Changing a nanobody against succinate dehydrogenase assembly factor 2

The target was succinate dehydrogenase assembly factor 2 from Alphaproteobacteria, or possibly one domain of it: MAEDLSRVQRLKYRAWRRGMRECDLVLGAFADVRLVGMSDAELDAFEALMEAPDDQLWTWILGTVEPDPEFAGPMLDQVIAFGREDLS

The starting binder was a nanobody, numbered here sequentially and not by an antibody scheme: QVQLVESGGGVVQPGRSLRLSCAASGSTLFVLELGWYRQAPGKQRELVASIAVYLREINYADSVKGRFTISRDNSKNTMYLQMNSLKPEDTAVYYCYADGHDLDYPPTYDSEIYWGQGTQVTVSS

Backbone model:
């Protein structure tokens, strides 16, 4: 259960500050929209996903390389889908 | 290769409205920012309106605030500029642009900026 809003705020902060513009934008925006509704298990998955190197994560978001199995899963799928959506 | 094509320009009287369209074709873009610039004769190209996709921010030049509205339809490949209460000072060539990555060509770390060829808007009596 996500009982600590300071955890959500810390994860948002980290997501915006990865150091690669595209990853910062996609993960930061995703975190701003989605983290507050996540369970503790989902937050754990997101935190684990943030350990992926930016250059690899970026290739997965673009769809040019298949994700590393270590990071593959529902959380990465959600991030990829978010990054590929147009503004509506 | 991504191609952006503007349409909807024309000659109108002051106070009237026009709606510009920008359609993307050729490739799928991973878009970070999109919008409109304009260029009047003898002047530098200036930002009119933009959407920062992931920041979810819309920006307008001060000279067009309250008169122009940037939008996208439910289609993923078209954006619009609604231009109301047009003034002679709005006369320019209007260019759409997109800042992003072509998904049909493996990307570099740096995005590229894609420009349309422009559409003329003339506001005169």
């Amino acid at each position: 259960m996500a009982e600590d809003l300071s955890r959500v705020q810390r994860l948002k902060y980290r997501a915006w500050r990865r150091g690669m513009r595209e990853c910062d934008l996609v993960l930061g925006a995703f975190a701003d929209v989605r983290l507050v509704g996540m369970s503790d298990a989902e937050l754990d998955a997101f935190e684990a996903l943030m350990e992926a190197p930016d250059d690899q994560l970026w290739t997965w978001i673009l769809g040019t390389v298949e994700p590393d199995p270590e990071f593959a899963g529902p959380m990465l799928d959600q991030v990829i889908a978010f990054g590929r959506e147009d503004l509506s | 290769q991504v191609q952006l094509v503007e349409s909807g320009g024309g000659v109108v009287q002051p106070g009237r409205s026009l709606r510009l369209s920008c359609a993307a074709s050729g490739s799928t873009l991973f878009v970070l920012e999109l919008g409109w610039y304009r260029q009047a004769p003898g002047k530098q190209r200036e930002l009119v309106a933009s959407i920062a996709v992931y920041l979810r921010e819309i920006n307008y030049a001060d000279s067009v605030k309250g008169r122009f509205t940037i939008s996208r339809d439910n289609s993923k490949n078209t954006m619009y500029l609604q231009m109301n209460s047009l003034k002679p000072e709005d006369t320019a060539v209007y260019y759409c642009y997109a800042d992003g990555h072509d998904l049909d060509y493996p990307p570099t770390y740096d995005s590229e900026i894609y420009w349309g060829q422009g559409t003329q808007v003339t506001v005169s009596s």

Every structure and binding outcome described here was computed, and none was measured. The site was largely helical, with the target's Trp16, Leu25, Val26, Trp58 and Leu62 offering nonpolar surface beside the charged Arg21 and Glu22. The binder met it with all three complementarity-determining loops (CDRs) and a little framework. Each step altered the best design so far, the incumbent, and was judged against it.

The first step was Ser111Arg, in CDR3, where the serine hydrogen-bonded to the target's Arg21. For binding to the target, the change was predicted to be harmful. The variant could not be placed reliably, but a long, positive side chain beside another arginine would plausibly cause crowding and repulsion.

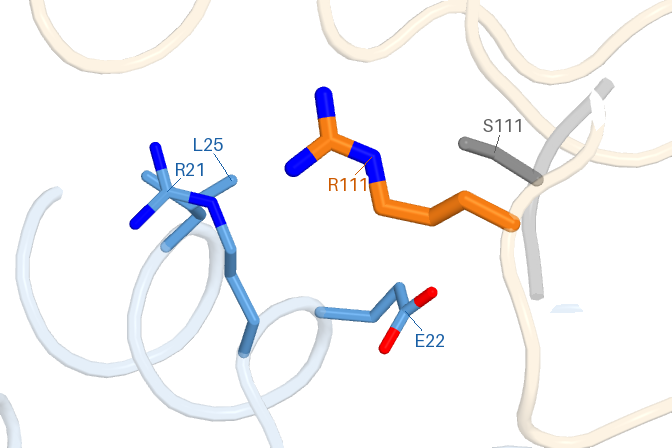
Ser111Arg near the target's Arg21, Glu22 and Leu25, with the old side chain gray, the new one orange and target residues blue. Only one of the repeated predictions is pictured each time, with dashes for its possible hydrogen bonds; the text follows the consensus of the predictions, so the two can differ.

Phe30Pro replaced a CDR1 ring that lay against the target's Val26, Trp58, Ile61 and Gly83. With this change, modelled affinity slipped. No dependable arrangement emerged. Proline reaches less far and restricts the backbone, so it may have both uncovered this nonpolar patch and distorted the loop.

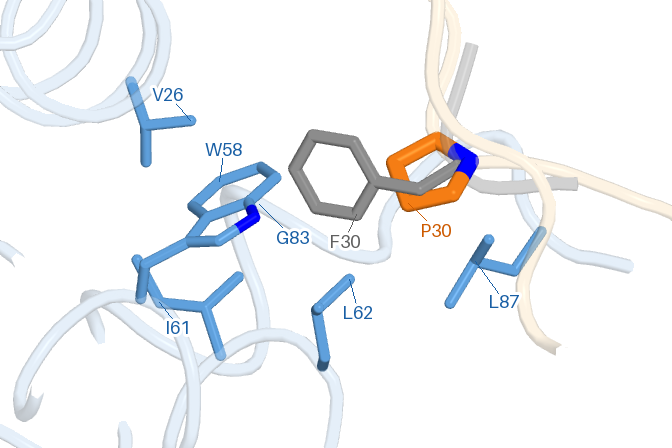
Phe30Pro with the target's Val26, Trp58, Ile61 and Gly83.

Asp99Tyr altered a CDR3 residue that formed a salt bridge with the target's Arg21. In the prediction, the mutant looked like a setback. Its position on the target was uncertain, but neutral tyrosine cannot form that bridge, and the lost charge was the likely cost.

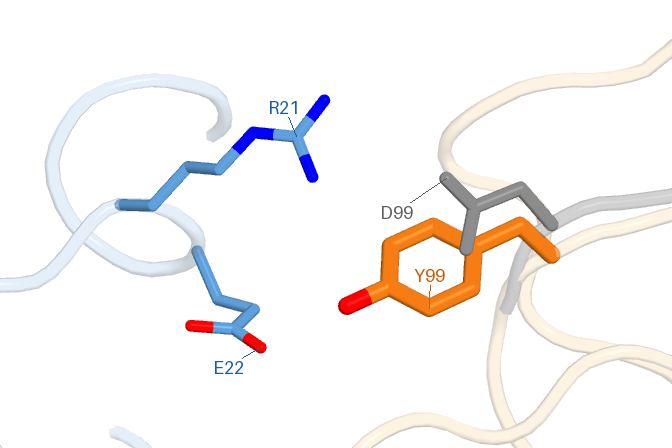
Asp99Tyr beside the target's Arg21 and Glu22.

His101Tyr came next, also in CDR3. The histidine hydrogen-bonded to the target's Glu22 and rested on Trp58. The change was computed to be detrimental to binding, and it left no trustworthy model of the complex. Tyrosine can also stack and donate a hydrogen bond, so perhaps its greater length fitted poorly among the neighbours it had in this design.

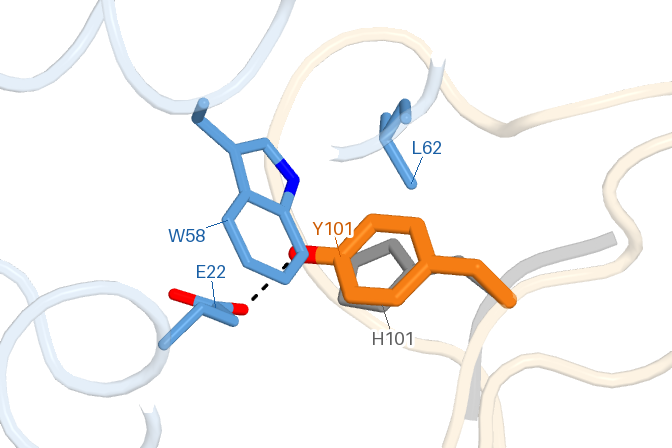
His101Tyr with the target's Glu22, Trp58 and Leu62.

Leu55Ile changed the CDR2 residue covering the target's Trp16 and Leu25. Predicted affinity fell, and the binder found no well-defined position. These side chains are the same size, but isoleucine branches closer to the backbone, which suggested that shape mattered here as well as hydrophobicity.

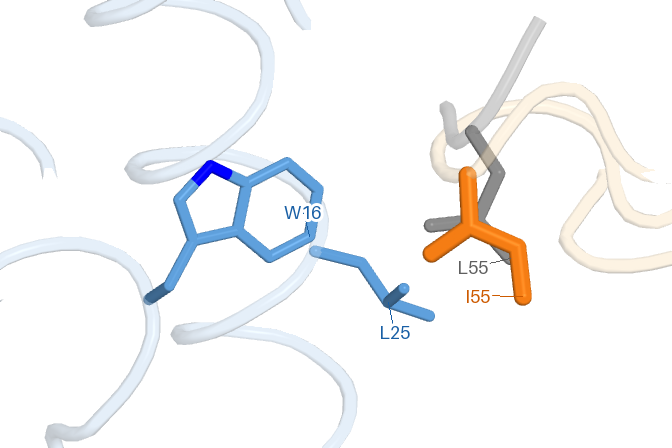
Leu55Ile beside the target's Trp16 and Leu25.

Tyr109Gln removed a CDR3 ring from the target's Met20. In the model, the mutant looked about even with the incumbent. Glutamine only grazed the target's Glu22. Hydrogen bonds appeared between the binder's Leu29 backbone and the target's Ser88, and between the binder's Arg72 and the target's Asp86 backbone, while the binder's Tyr54 and Lys76 lost some packing. Gains and losses may have cancelled, and the starting design remained the incumbent.

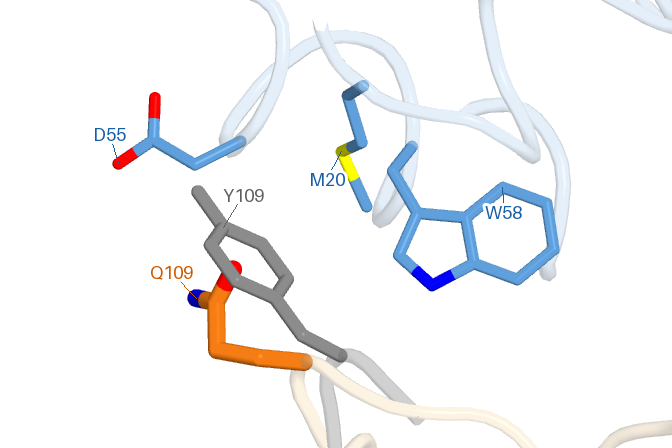
Tyr109Gln with the target's Met20, Asp55 and Trp58.

Phe30Leu returned to the ring lying on the target's Val26, Trp58, Ile61 and Gly83. For binding, the change was predicted to be beneficial, and the variant became the incumbent. Leucine kept Trp58 and Gly83, while the binder's Leu32 gained the target's Leu25 and its Tyr109 gained Thr59. A smaller nonpolar side chain may have let neighbouring residues settle closer, without the backbone constraint of proline.

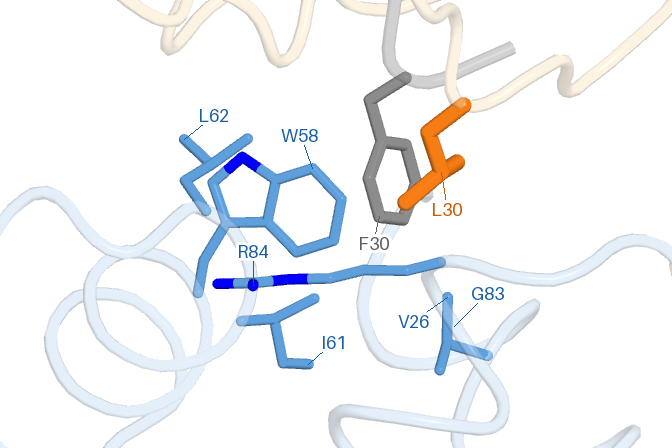
Phe30Leu with the target's Val26, Trp58, Ile61 and Gly83.

Thr108Pro changed a CDR3 residue that only brushed the target's Leu62. Computed affinity dropped sharply, and the complex could not be modelled with confidence. So slight a contact did not explain the loss. Proline may have forced an unfavorable shape on the loop as it then stood.

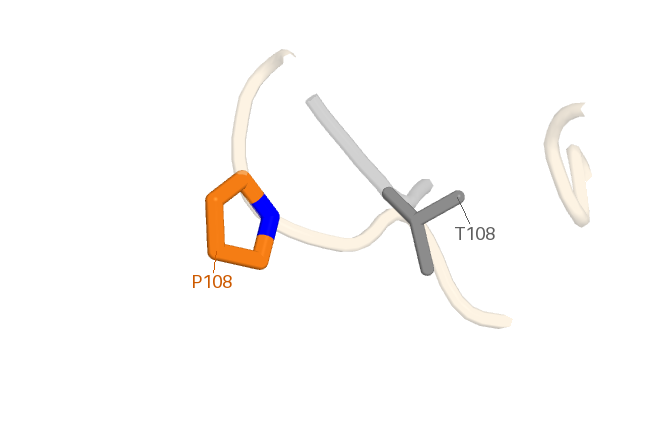
Thr108Pro, with the variant laid onto the earlier design's pose and no target residue close enough to draw.

The next step combined Leu30Tyr+Leu32Asp+Leu55Val+Ser111Asn. On the target, Leu30 touched Trp58 and Gly83, Leu32 touched Leu25, Leu55 covered Trp16 and Leu25, and Ser111 skimmed Arg21 and Glu22. The mutant looked much poorer in the prediction, with no reliable placement. No single change could be blamed, although an aspartate facing Leu25, near the acidic Glu22, was chemically suspect.

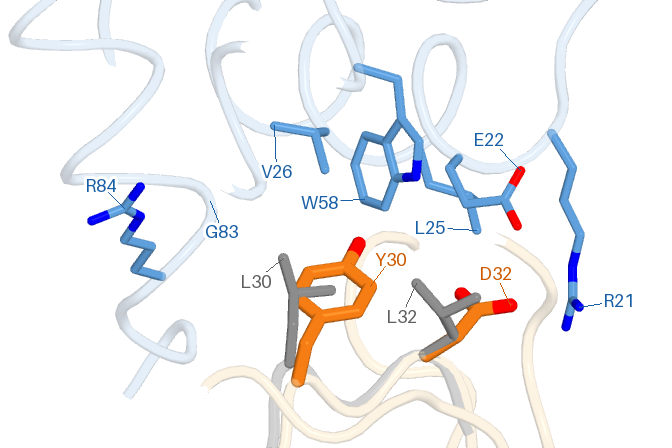
Leu30Tyr+Leu32Asp, with the variant laid onto the earlier design's pose, near the target's Glu22, Leu25, Trp58 and Gly83.

Leu32Phe+Asp99Glu+His101Tyr+Pro107Asn followed. On the target, Leu32 touched Leu25, Asp99 paired with Arg21, His101 bonded to Glu22 and lay on Trp58 and Leu62, and Pro107 met Leu62 and Thr64. Together the changes were predicted to help binding, and all four were carried forward.

Phe32 spread across the target's Glu22, Leu25 and Trp58, Glu99 kept the salt bridge, and Tyr101 preserved the histidine's contacts. Asn107 scarcely reached Leu62, but the binder's Pro106 now met Thr64, while its Tyr109 left Met20 and Trp58. Broader aromatic packing was a plausible gain, though no change could be credited individually. His101Tyr had been unfavorable alone, so its effect seemed to depend on its surroundings.

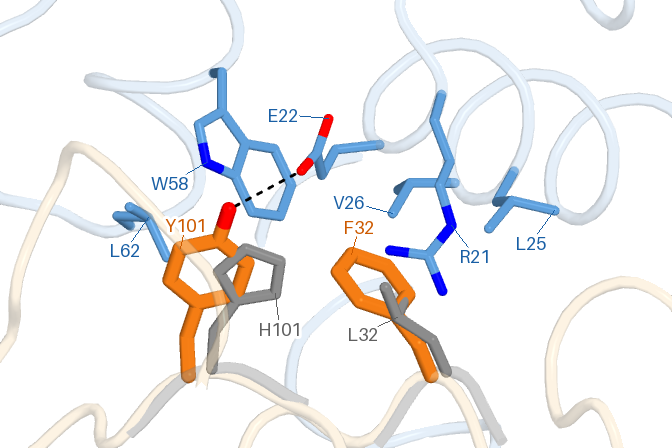
His101Tyr+Leu32Phe with the target's Glu22, Leu25, Trp58 and Leu62.

Leu30Met+Val53Glu+Leu55Phe+Tyr101Phe involved all three loops. On the target, Leu30 contacted Trp58 and Gly83, Val53 contacted Leu87, Leu55 lay on Trp16 and Leu25, and Tyr101 bonded to Glu22 beside Trp58 and Leu62. Expected affinity fell steeply, and no convincing complex formed. The set put a charge at a nonpolar contact and removed the hydroxyl available to Glu22, but these effects could not be separated from the rest.

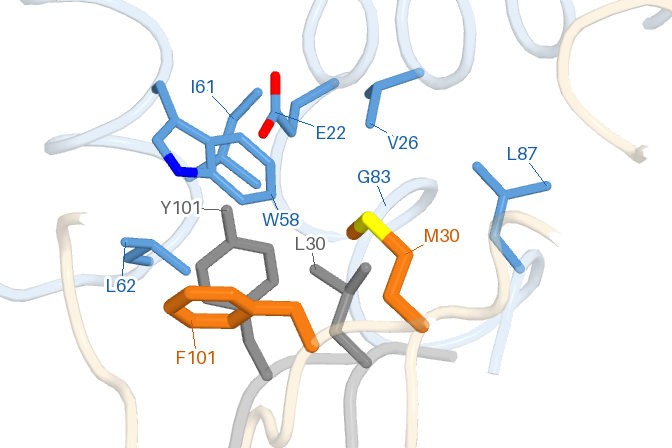
Leu30Met+Tyr101Phe with the target's Glu22, Trp58, Leu62 and Gly83.

Thr108Pro was then tried on the current incumbent, where the threonine rested against the target's Leu62 and Thr64. This time the mutant looked like an improvement in the model, and it became the incumbent. Proline made only light contact with the target's Trp58, Thr59, Leu62 and Thr64, while the binder's Phe32 gained Val26. The earlier attempt had placed it directly after Pro107, which was now asparagine. A single proline may have steadied a loop that consecutive prolines at 106 to 108 had strained, although the backgrounds also differed elsewhere.

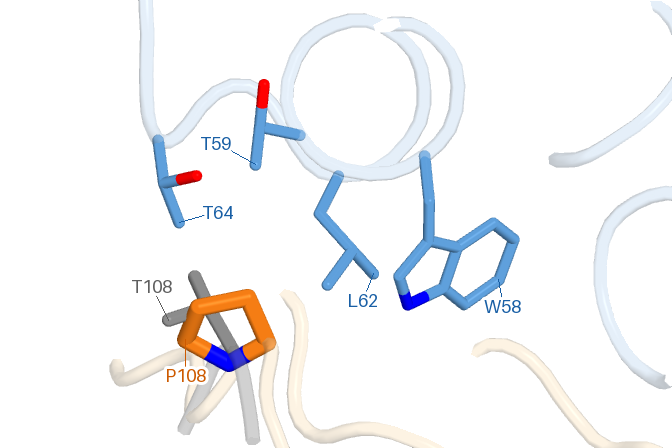
Thr108Pro with the target's Trp58, Thr59, Leu62 and Thr64.

Tyr101Leu replaced the residue that bonded to the target's Glu22 and covered Trp58 and Leu62. For binding, the change was predicted to be very harmful, and the binder's position became uncertain. Leucine offers neither the flat ring nor the hydrogen-bond donor shared by histidine and tyrosine, and either loss could have mattered.

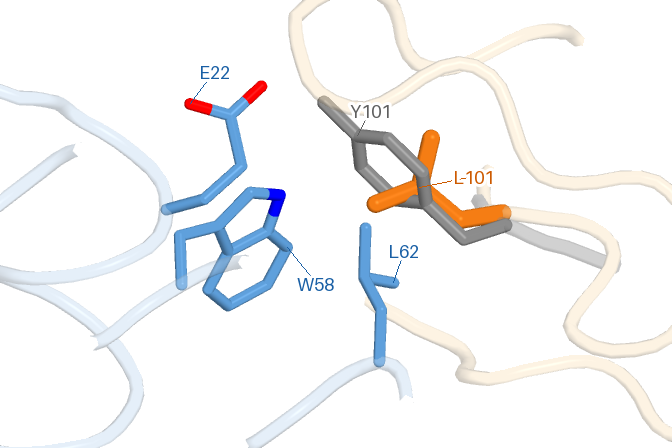
Tyr101Leu with the target's Glu22, Trp58 and Leu62.

Arg56Trp altered a CDR2 residue in glancing contact with the target's Asp32 and Val33. Modelled affinity declined. Tryptophan found no consistent partner, and the binder shifted. Its Leu30, Tyr54 and Leu103 made new contacts with the target's Leu87, Arg21 and Arg84, respectively, but Leu30 left Gly83, and both Phe32 and Tyr54 left Val26. The arginine may have helped orient the binder through attraction to Asp32.

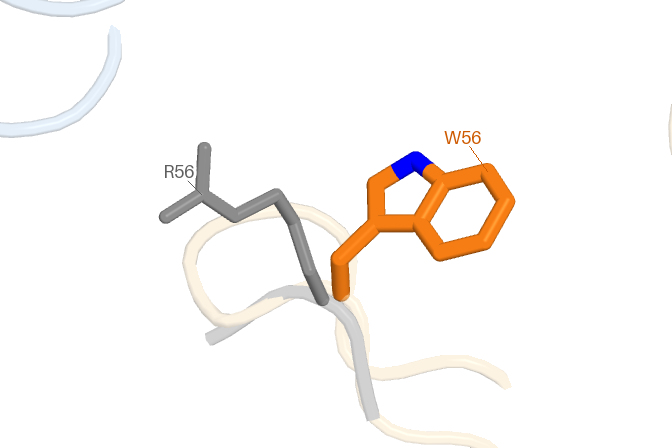
Arg56Trp, with the old binder laid onto the new pose and no target residue close enough to draw.

Phe32Asn+Tyr54Phe+Leu103Val+Ser111Val came next. Phe32 spanned the target's Arg21, Glu22, Leu25, Val26 and Trp58, while Tyr54 lay along Leu25, Val26, Ala29 and Phe82 and hydrogen-bonded to the Gly83 backbone. Leu103 met the target's Leu62 and Arg84, and Ser111 just reached Arg21. The mutant looked far weaker in the prediction and had no credible placement. Losing the ring at 32 and the hydroxyl at 54 were both plausible causes, though neither was isolated.

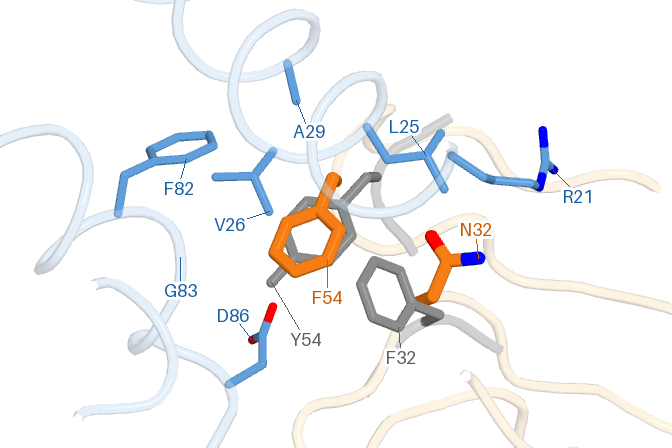
Tyr54Phe+Phe32Asn with the target's Leu25, Val26, Phe82 and Gly83.

In Leu55Ile+Tyr101Glu+Leu103Val+Pro106Phe, the original residues contacted the target at Trp16 and Leu25 (Leu55), Glu22, Trp58 and Leu62 (Tyr101), Leu62 and Arg84 (Leu103), and Thr64 (Pro106). The set was computed to be severely damaging to binding, and the complex was poorly defined. Glutamate would be expected to repel the target's Glu22, and Leu55Ile had already been unfavorable alone, but the loss could not be apportioned.

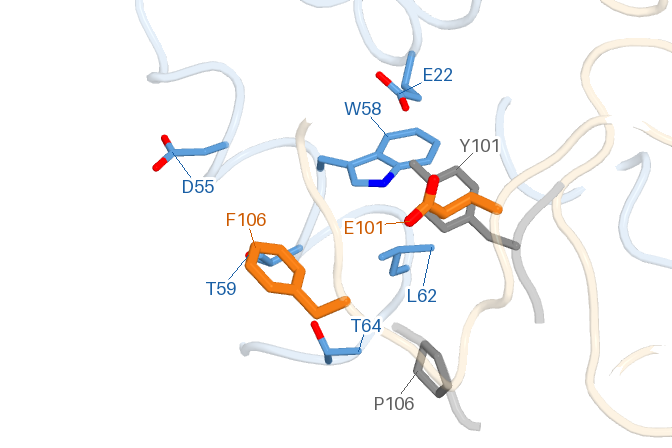
Tyr101Glu+Pro106Phe with the target's Glu22, Trp58, Leu62 and Thr64.

Val53Leu lengthened a CDR2 side chain that touched the target's Leu87. Predicted affinity fell a long way. Leucine met the target's Leu25 instead, and the binder moved. Its Tyr54 and Ser111 engaged Arg21, but Phe32 lost Val26, and Tyr54 lost both Val26 and Ala29. The extra bulk probably pushed these rings off their nonpolar seat.

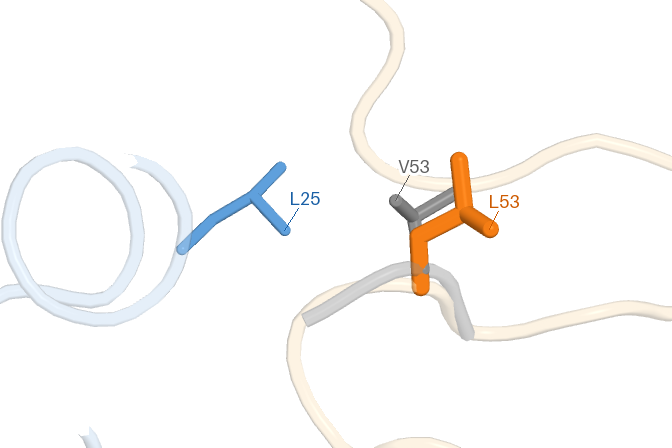
Val53Leu near the target's Leu25, with the old binder laid onto the new pose.

The best design overall carried Phe30Leu+Leu32Phe+Asp99Glu+His101Tyr+Pro107Asn+Thr108Pro. It was predicted to bind far better than the starting nanobody, although its modelled interface was only moderately certain.

Its sequence was: QVQLVESGGGVVQPGRSLRLSCAASGSTLLVFELGWYRQAPGKQRELVASIAVYLREINYADSVKGRFTISRDNSKNTMYLQMNSLKPEDTAVYYCYAEGYDLDYPNPYDSEIYWGQGTQVTVSS

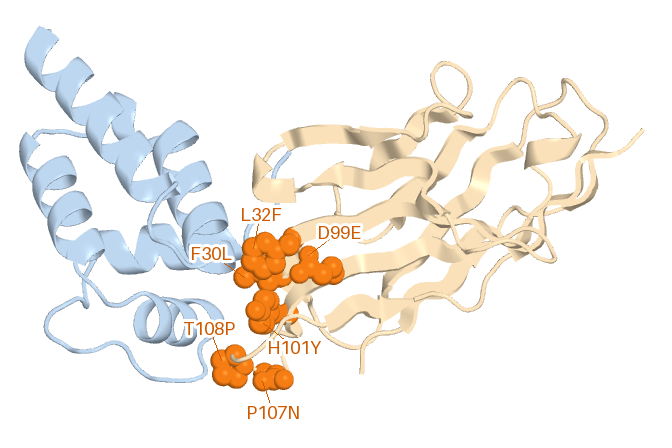
The whole final complex, with the target pale blue, the binder pale orange and the side chains that differ from the start as orange spheres.

For this target, the predictions favored close-fitting nonpolar cover over Leu25, Val26 and Trp58, supported by a few polar anchors. On the binder, that meant leucine at 30, compact valine at 53 and leucine at 55, with Phe32 and Tyr54 providing broad aromatic contact, though neither ring was tested alone. The anchors were an acid at 99 for the target's Arg21, a hydrogen-bonding ring at 101 for Glu22, and Tyr54's bond to the Gly83 backbone. The binder's Leu103 and Pro106 covered the edge at the target's Leu62 and Thr64.

The predictions disfavored proline at binder position 30, extra bulk at 53, isoleucine at 55, tryptophan at 56, an uncharged ring at 99, leucine at 101 and arginine at 111. Tyrosine at 101 and proline at 108 were favored only alongside other changes, so each is best judged together with its neighbours.